# Substitutions at an antibody Fv interface with YgiN

The target is the quinol monooxygenase YgiN from Bacteroidota: MIVYLTAVVKSKPGKSELLKSLLFELVSHSIKENACLQYELHQSSDDENVFIFHEEWASTEGLALHNSQPHLKAFVEKSAGILDGGFNIYKTNKIS

The starting Fv, numbered sequentially along each chain: VH: QVQLVQSGAEVKKPGASVKVSCKAFGYTSTNYHIHWVRQAPGQGLEWVGWIFFLLGTTNYAQKFQGRVTMTRDTSISTAYMELSRLRSDDTAVYYCARKVLRQGDERGRVYWGQGTMVTVSS VL: DIQMTQSPSSVSASVGDRVTIACRASQSVSISLNWYQQRPGKAPQLLIYAASNLQSGVPSRFSGSGSGTDFTLTINSLQPEDFATYYCQQNLGDVYTFGGGTKLEIK

Computed backbone of the complex, before any changes:
């Protein structure tokens, strides 16, 4: 079954461009994954530090593979000093 | 709808270079890869490499390292594959292909260009 | 680069038959395995992605299975339009590879 995710991540003040560049690298690796059906990155128009992913994965196994990838670990390590908090991840069902 | 249109057939001599283009029409974000795949007459499919439009980053099959260069021009939605030091066994149809992730009603699909025949003969 | 080995290289079958095509990877690709159909003179078309998911518009007589190194494509109740060459293709990581292909001939 398709897994729908929304993930919210925020940079510390003054770090939004650095976070954006790391997120572009994450996008490149993620959209090549076989199970990736959707992977859109949006930046808040009201707060440049806020970034939102809208994701769809073909299966729970596909999402698990994604979460175990070296590029995701690399992103977590590279971003550790520039995030304001962690990822807020919402696993959802499509109701409309 | 997404459509990929490739440049026309090429005839080259051994040792020359060829540059094939692939222009995308329709949905035009830069958040995608263009793959190049070739097929020699009567043979199977062979992946050459990809270019990521947003960043211009590339990755090539080991066989083509040092002979292939992929570039793109985001302003005209066009990818290029250049293969140098051509040999007779580079004779093939060269396809570009693009995976489109789901956007609106368009489900994740792989679109292919029509192919470009490159003939290498002395 | 990960090597993909397909078997058989060709198969001859009758309309209505069940055909199974195998694909083996030289190392684990998890579920990062696609199947393509190529009819003569045409570009390839995606049939199956992520090992077992049917692409939109693909008939339910096609199915894919497997993970890791061993994968199969199955066609139940073979139809005349299924005459084609079939390729597996791994897309784990940055480097992709195709199998050698299986030519399906209809008796």
């Amino acid at each position: 079954m398709i897994v729908y995710l929304t993930a919210v991540v925020k940079s510390k003040p003054g770090k939004s461009e650095l976070l954006k560049s790391l997120l572009f690298e994450l996008v490149s690796h993620s959209i090549k994954e076989n199970a990736c059906l959707q992977y859109e990155l949006h930046q808040s128009s009201d707060d440049e530090n806020v970034f939102i992913f809208h994701e769809e994965w073909a299966s729970t196994e596909g999402l698990a593979l994604h979460n175990s990838q070296p590029h995701l670990k690399a992103f977590v390590e590279k971003s550790a000093g520039i995030l304001d908090g962690g990822f807020n991840i919402y696993k959802t069902n499509k109701i409309s | 709808q997404v459509q990929l249109v490739q440049s026309g057939a090429e005839v080259k001599k051994p040792g020359a270079s060829v540059k094939v283009s692939c222009k995308a029409f329709g949905y035009t974000s830069t958040n995608y890869h263009i793959h190049w795949v070739r097929q020699a007459p009567g043979q199977g499919l062979e992946w050459v490499g990809w270019i990521f439009f947003l960043l211009g980053t590339t990755n090539y099959a080991q066989k083509f390292q040092g002979r292939v260069t992929m570039t793109r021009d985001t302003s005209i939605s066009t990818a290029y594959m250049e293969l140098s030091r051509l040999r007779s066994d580079d004779t093939a149809v060269y396809y570009c292909a693009r995976k489109v992730l789901r956007q609106g009603d368009e489900r994740g699909r792989v679109y292919w260009g029509q192919g470009t025949m490159v003939t290498v003969s002395s | 680069d990960i090597q993909m080995t397909q078997s058989p290289s060709s198969v001859s079958a009758s309309v209505g038959d069940r055909v199974t095509i195998a694909c083996r990877a030289s190392q684990s690709v998890s579920i990062s395995l696609n199947w393509y159909q190529q009819r003569p003179g045409k570009a390839p078309q995606l049939l199956i992605y992520a090992a077992s998911n049917l692409q939109s518009g693909v008939p339910s007589r096609f199915s894919g299975s497997g993970s890791g190194t061993d994968f199969t494509l199955t066609i139940n109740s073979l139809q005349p339009e299924d005459f084609a060459t079939y390729y597996c293709q791994q897309n784990l990581g940055d480097v992709y590879t195709f199998g050698g292909g299986t030519k399906l001939e209809i008796k």

All structures and outcomes here are computed predictions, and none comes from an assay.

## Heavy-chain loops along the target's Ser28 helix

Heavy Asn31 to Thr — predicted call: better. In CDR-H1, the Asn only grazes target Val27, Ile31 and Tyr39, and Thr keeps just the faint contact with Ile31, so the contacts don't explain the gain. This mutant becomes the reference, meaning the best design so far, on which the next substitution is made and judged.

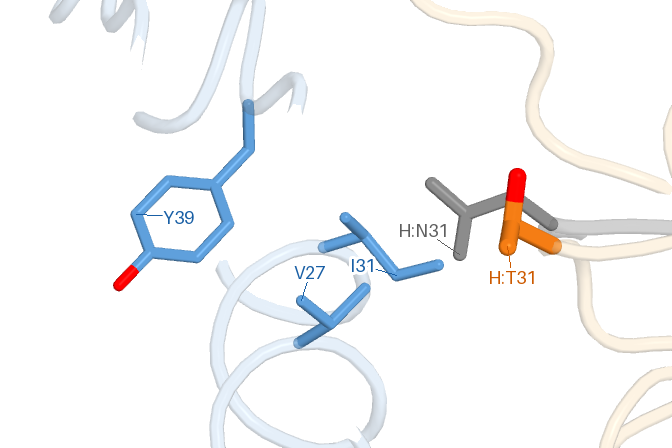
Heavy Asn31 to Thr, with the old side chain gray, the new one orange, and target Val27, Ile31 and Tyr39 blue. Throughout, dashed lines are the polar contacts of just the one model drawn; some don't hold up in repeat predictions, and the text doesn't count them.

For the heavy Gly108 to Asn mutant, predicted affinity relative to the reference rises. The CDR-H3 Gly has no lasting contact, whereas Asn hydrogen-bonds to the backbone of target Asn34. Heavy Arg107 also gains packing against target Leu37 and a salt bridge to target Glu56, while heavy Arg102 loses its backbone bond to that Leu. The benefit could come from the amide, the loop's adjustment, or both. Asn108 joins Thr31 in the reference heavy chain.

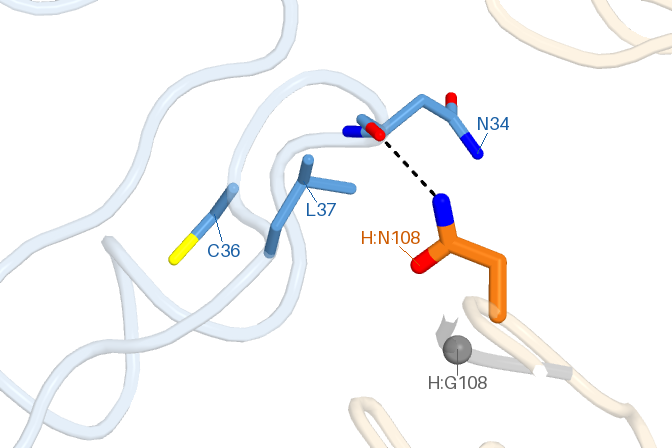
Heavy Gly108 to Asn, with target Asn34, Cys36 and Leu37.

Quick pass on heavy His33 to Leu: it seems to hurt predicted binding. This CDR-H1 His lies against target Ser28, Ile31 and Lys32 and hydrogen-bonds to both the side chain and backbone of that Ser. Leu, with no polar group, lets go of the Ser, which is the likely cost. The salt bridge from light Asp94 to target Lys32 also disappears. His stays.

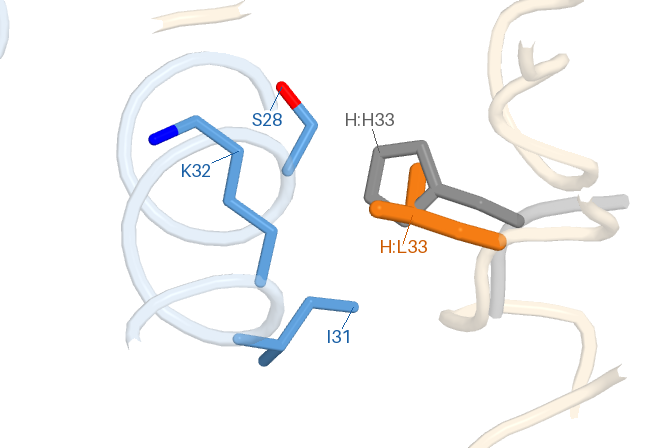
Heavy His33 to Leu, with target Ser28, Ile31 and Lys32.

Heavy Trp50 to Tyr — predicted call: no real difference. Either ring at this CDR-H2 position rests against target Lys32, and Tyr adds a hydrogen bond to it. Meanwhile, heavy Asn108 and light Asn91 lose their bonds to the target backbone, so this may be an even trade. The reference keeps Trp.

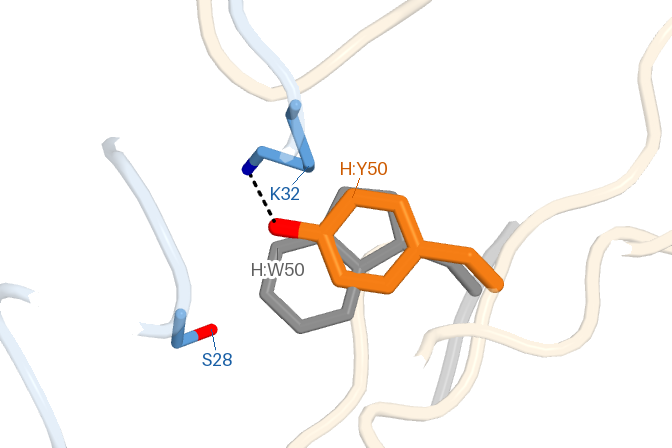
Heavy Trp50 to Tyr, with target Ser28 and Lys32.

For the heavy Lys99 to Ile mutant, computed affinity falls sharply. The Lys reaches from CDR-H3 to hydrogen-bond with the backbone of target Ile31. Ile is shorter, has no side-chain donor and finds no stable partner. The binding pose shifts, and heavy Arg102 loses its salt bridge to target Glu56 while settling against target Ile31 and Cys36. The Lys probably helps hold the loop in register, and it is retained.

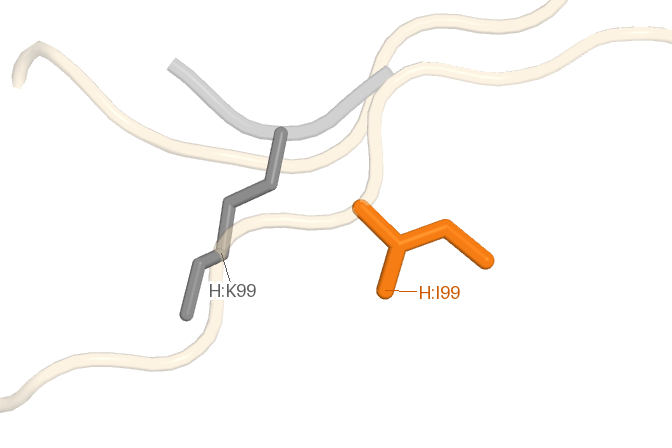
Heavy Lys99 to Ile, with the old binder laid onto the new pose.

Quick pass on heavy His33 to Phe: it seems to weaken modelled binding. Phe preserves the packing against target Ser28, Ile31 and Lys32 but cannot hydrogen-bond to the Ser. Heavy Lys99, heavy Asn108 and light Asn91 lose bonds to the target backbone too. Together with the Leu mutant, this suggests that the position needs the polar nitrogens of His as well as its bulk. The reference is unchanged.

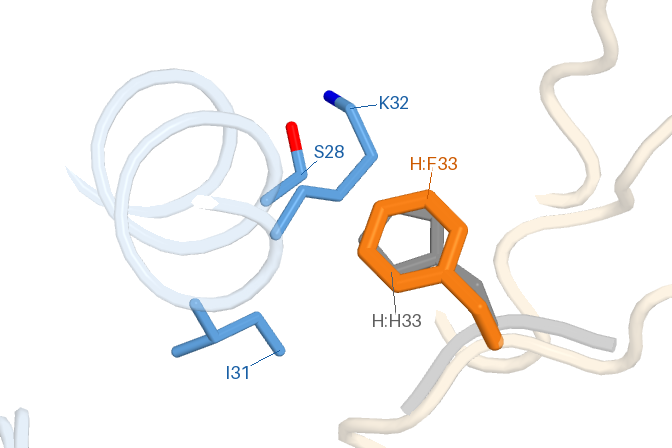
Heavy His33 to Phe, with target Ser28, Ile31 and Lys32.

## Around target Asn34 and Ser28

Light Asn91 to Gln — predicted call: about the same. Both amides at this CDR-L3 position hydrogen-bond to target Asn34 and the backbone of target Lys32. The longer Gln also presses against target Asn34, which gains a bond from the backbone of light Leu33 but loses the one from heavy Asn108. These changes appear to cancel, and Gln is not carried forward.

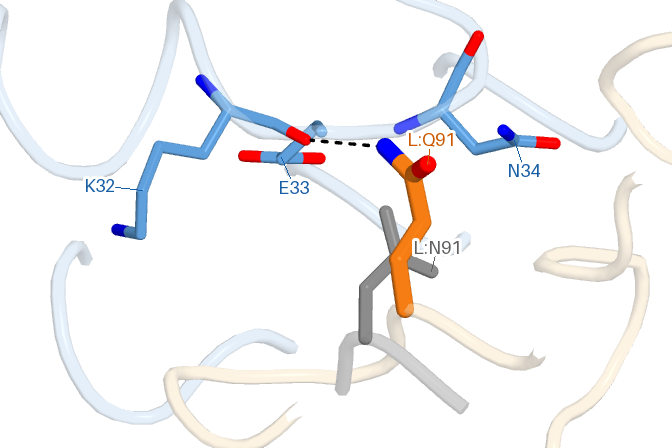
Light Asn91 to Gln, with target Lys32, Glu33 and Asn34.

For the heavy Phe52 to Thr mutant, predicted affinity drops a long way. Both residues contact target Ser28 from CDR-H2, but with Thr, heavy His33 loses its bond to that Ser's side chain and light Asp94 loses its bond to target His29. New contacts near target Leu37 don't compensate. The broad phenyl ring may seat the helix so that other residues can bond to it. Phe stays.

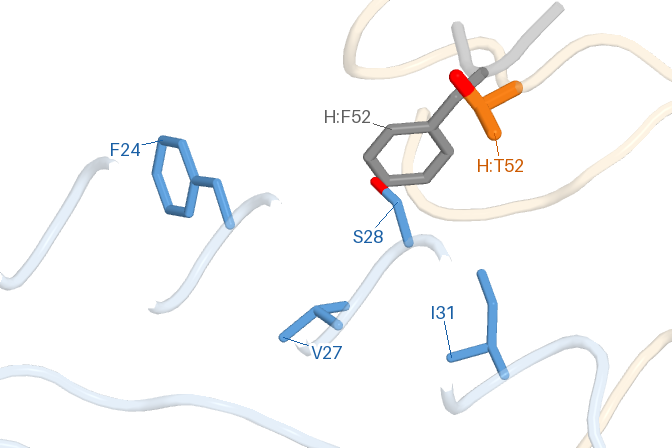
Heavy Phe52 to Thr, with target Phe24, Val27, Ser28 and Ile31.

Quick pass on light Ala50 to Tyr: predicted binding seems to suffer. The CDR-L2 Ala only brushes target Asn34, while Tyr covers target Asn34, Ala35 and Ala58 and hydrogen-bonds to target Ser59. However, heavy Asn108 and light Asn91 lose bonds to the target backbone, and light Ser30 leaves target Leu65. The large ring plausibly makes its contacts at its neighbours' expense, so Ala is kept.

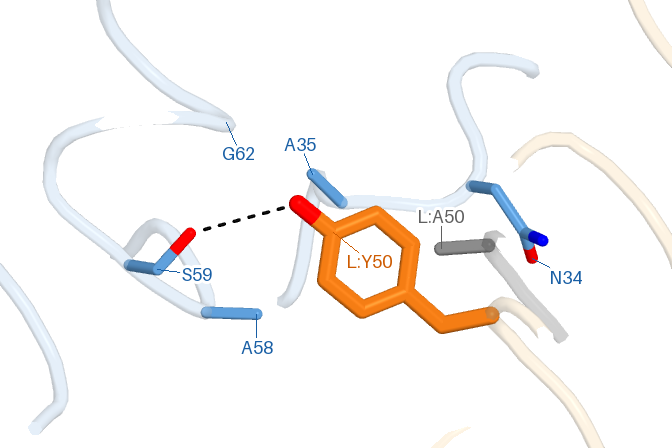
Light Ala50 to Tyr, with target Asn34, Ala35, Ala58 and Ser59.

Light Ser32 to Arg — predicted call: worse. In CDR-L1, Ser sits just within reach of target Leu65, whereas Arg lies against target Glu33 without forming a salt bridge. Confining a long, charged side chain without pairing it may be costly, though the contacts give no clear cause. Ser remains.

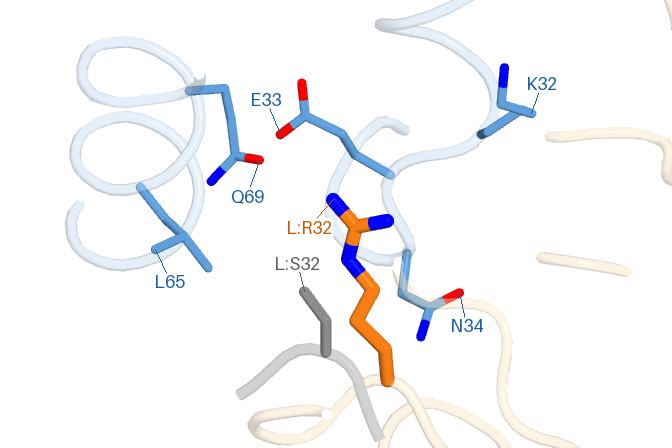
Light Ser32 to Arg, with target Lys32, Glu33, Asn34, Leu65 and Gln69.

## Charged pairs and aromatic contacts

For the heavy Arg102 to Gly mutant, expected affinity falls. The CDR-H3 Arg forms a salt bridge with Glu56 on a target strand. Gly gives that up for a glancing contact with target Leu37, and heavy Asn108 loses its bond to target Asn34. The missing charge pair is the simplest explanation, perhaps along with a floppier loop. Arg is retained.

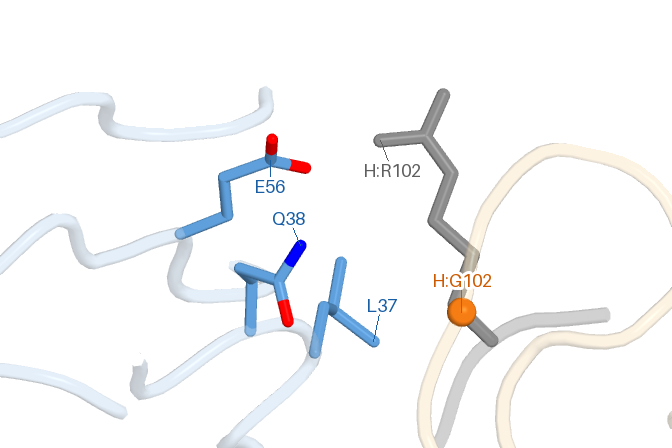
Heavy Arg102 to Gly, with target Leu37, Gln38 and Glu56.

Quick pass on light Asp94 to Arg: it seems to hurt computed binding. This CDR-L3 Asp forms a salt bridge with target Lys32 and a hydrogen bond with target His29. Arg makes neither and simply leans on the His. A positive charge is presumably a poor match for a site beside the target's Lys. Asp stays.

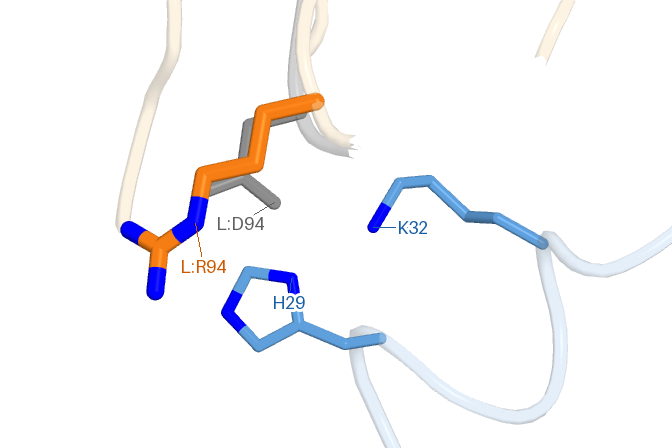
Light Asp94 to Arg, with target His29 and Lys32.

Light Tyr49 to Trp — predicted call: little difference. This framework Tyr skims target Asn34, and the larger Trp packs against both it and target Ala58, while light Asn91 loses its bond to the target backbone. Covering more surface here brings no apparent net benefit, and the reference keeps Tyr.

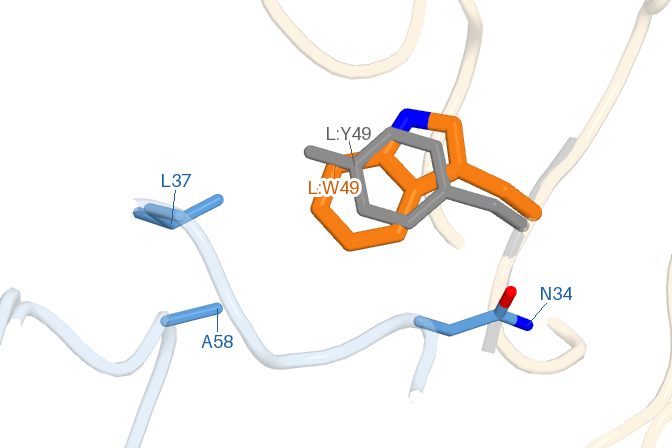
Light Tyr49 to Trp, with target Asn34, Leu37 and Ala58.

For the heavy Phe52 to His mutant, predicted affinity falls steeply. His replaces the packing against target Ser28 with a hydrogen bond, but heavy His33 loses both its bonding and its packing there. Added light-chain contacts don't make up for it. As with Thr, a smaller, more polar residue disturbs that neighbour, suggesting that a nonpolar ring supports it best. Phe is kept again.

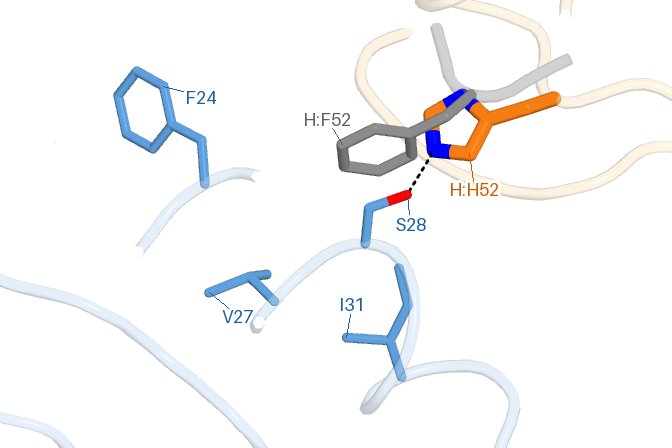
Heavy Phe52 to His, with target Phe24, Val27, Ser28 and Ile31.

Quick pass on heavy Leu54 to Tyr: modelled binding looks weaker. Both side chains meet target Phe24 from CDR-H2, and heavy Thr31 even gains a contact with that ring in the mutant. The contacts leave this loss unexplained, and Leu stays.

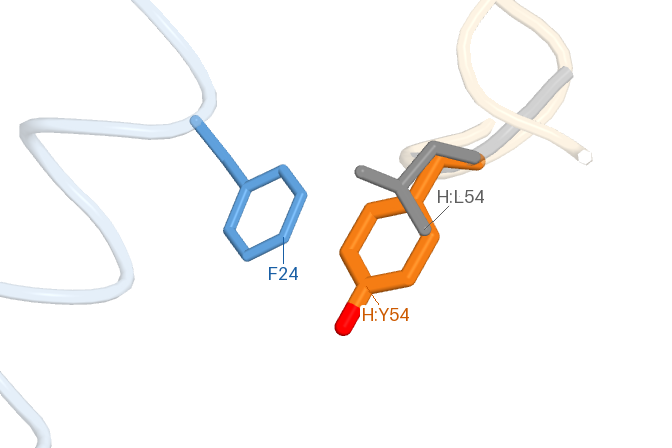
Heavy Leu54 to Tyr, with target Phe24.

Light Tyr96 to Trp — predicted call: worse. The CDR-L3 Tyr rests against target Lys32, whereas Trp makes no persistent contact, perhaps because the larger ring fits poorly beside the Lys. CDR-H3 gains contacts along target Cys36 to Gln38, but heavy Leu55 comes away from target Glu25. Tyr is retained.

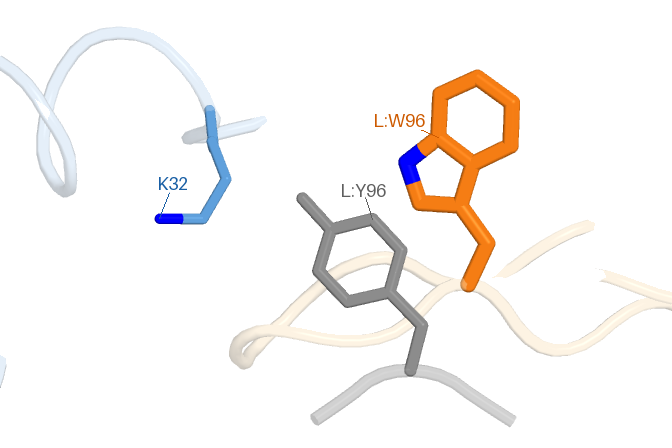
Light Tyr96 to Trp, with target Lys32.

## CDR-H3 and CDR-L3 at the end of the helix

For the heavy Leu101 to Asn mutant, predicted affinity rises. Leu makes nonpolar contacts with target Ile31 and Leu37. The similarly sized Asn keeps the latter and hydrogen-bonds to the backbone of target Ile31 and Cys36, while heavy Lys99 gains a bond to the backbone of target Lys32. Satisfying these backbone groups seems to outweigh the losses, which include the salt bridge from heavy Arg107 to target Glu56. This mutant becomes the reference.

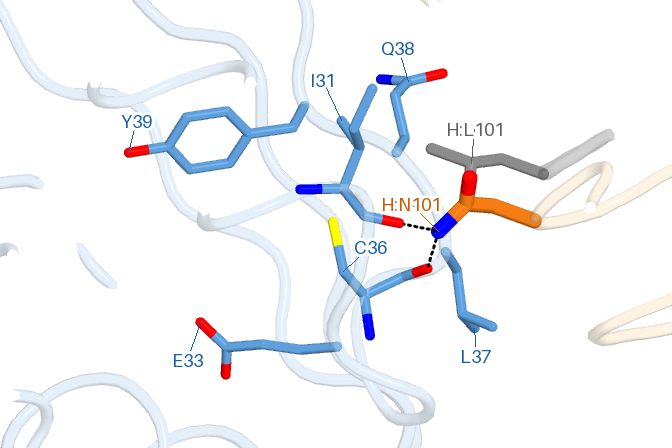
Heavy Leu101 to Asn, with target Ile31, Glu33 and Cys36 through Tyr39.

Quick pass on light Gly93 to Glu: it seems to hurt predicted binding badly. The CDR-L3 Gly makes only marginal contact with target Lys32 and Gln69, and Glu holds no contact, although light Asn91 regains its bond to the target backbone. That doesn't account for so large a drop, but the loop may need glycine's small size or backbone freedom. Gly stays.

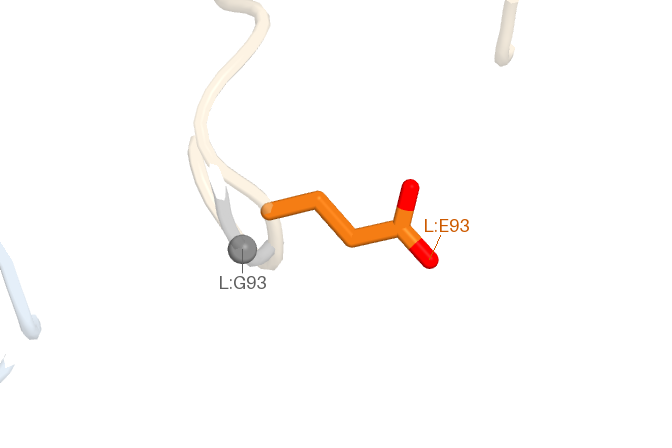
Light Gly93 to Glu, with no target residue close enough to be drawn.

## The interface as a whole

The best design carries heavy Asn31 to Thr, heavy Gly108 to Asn and heavy Leu101 to Asn. It is predicted to bind far better than the start, with moderate confidence in the modelled interface.

Its sequence: VH: QVQLVQSGAEVKKPGASVKVSCKAFGYTSTTYHIHWVRQAPGQGLEWVGWIFFLLGTTNYAQKFQGRVTMTRDTSISTAYMELSRLRSDDTAVYYCARKVNRQGDERNRVYWGQGTMVTVSS VL: DIQMTQSPSSVSASVGDRVTIACRASQSVSISLNWYQQRPGKAPQLLIYAASNLQSGVPSRFSGSGSGTDFTLTINSLQPEDFATYYCQQNLGDVYTFGGGTKLEIK

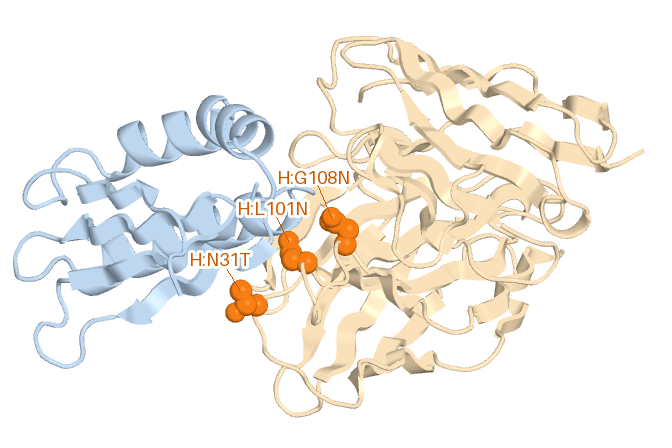
The final complex, with the target pale blue, the binder pale orange and the side chains that differ from the start as orange spheres.

The predictions favor a binder that holds the target helix from Phe24 to Lys32 and hydrogen-bonds to the loop after it. Along the helix, that means His at heavy 33 for target Ser28, a nonpolar ring at heavy 52, and Leu at heavy 54 against target Phe24. Target Lys32 is best served by Trp or Tyr at heavy 50, Tyr at light 96 and a negative charge at light 94.

From target Ile31 to Cys36, they favor side chains that can hydrogen-bond to backbone: Lys at heavy 99 and Asn at heavy 101 and 108. Arg at heavy 102 supplies the partner for target Glu56, and Thr is preferred to Asn at heavy 31 for no evident reason.

The substitutions most worth avoiding, by predicted cost, are Ile at heavy 99, Thr or His at heavy 52, and Glu at light 93. Extra bulk at light 32, 50 or 96, or at heavy 54, is also disfavored, even where it adds contacts.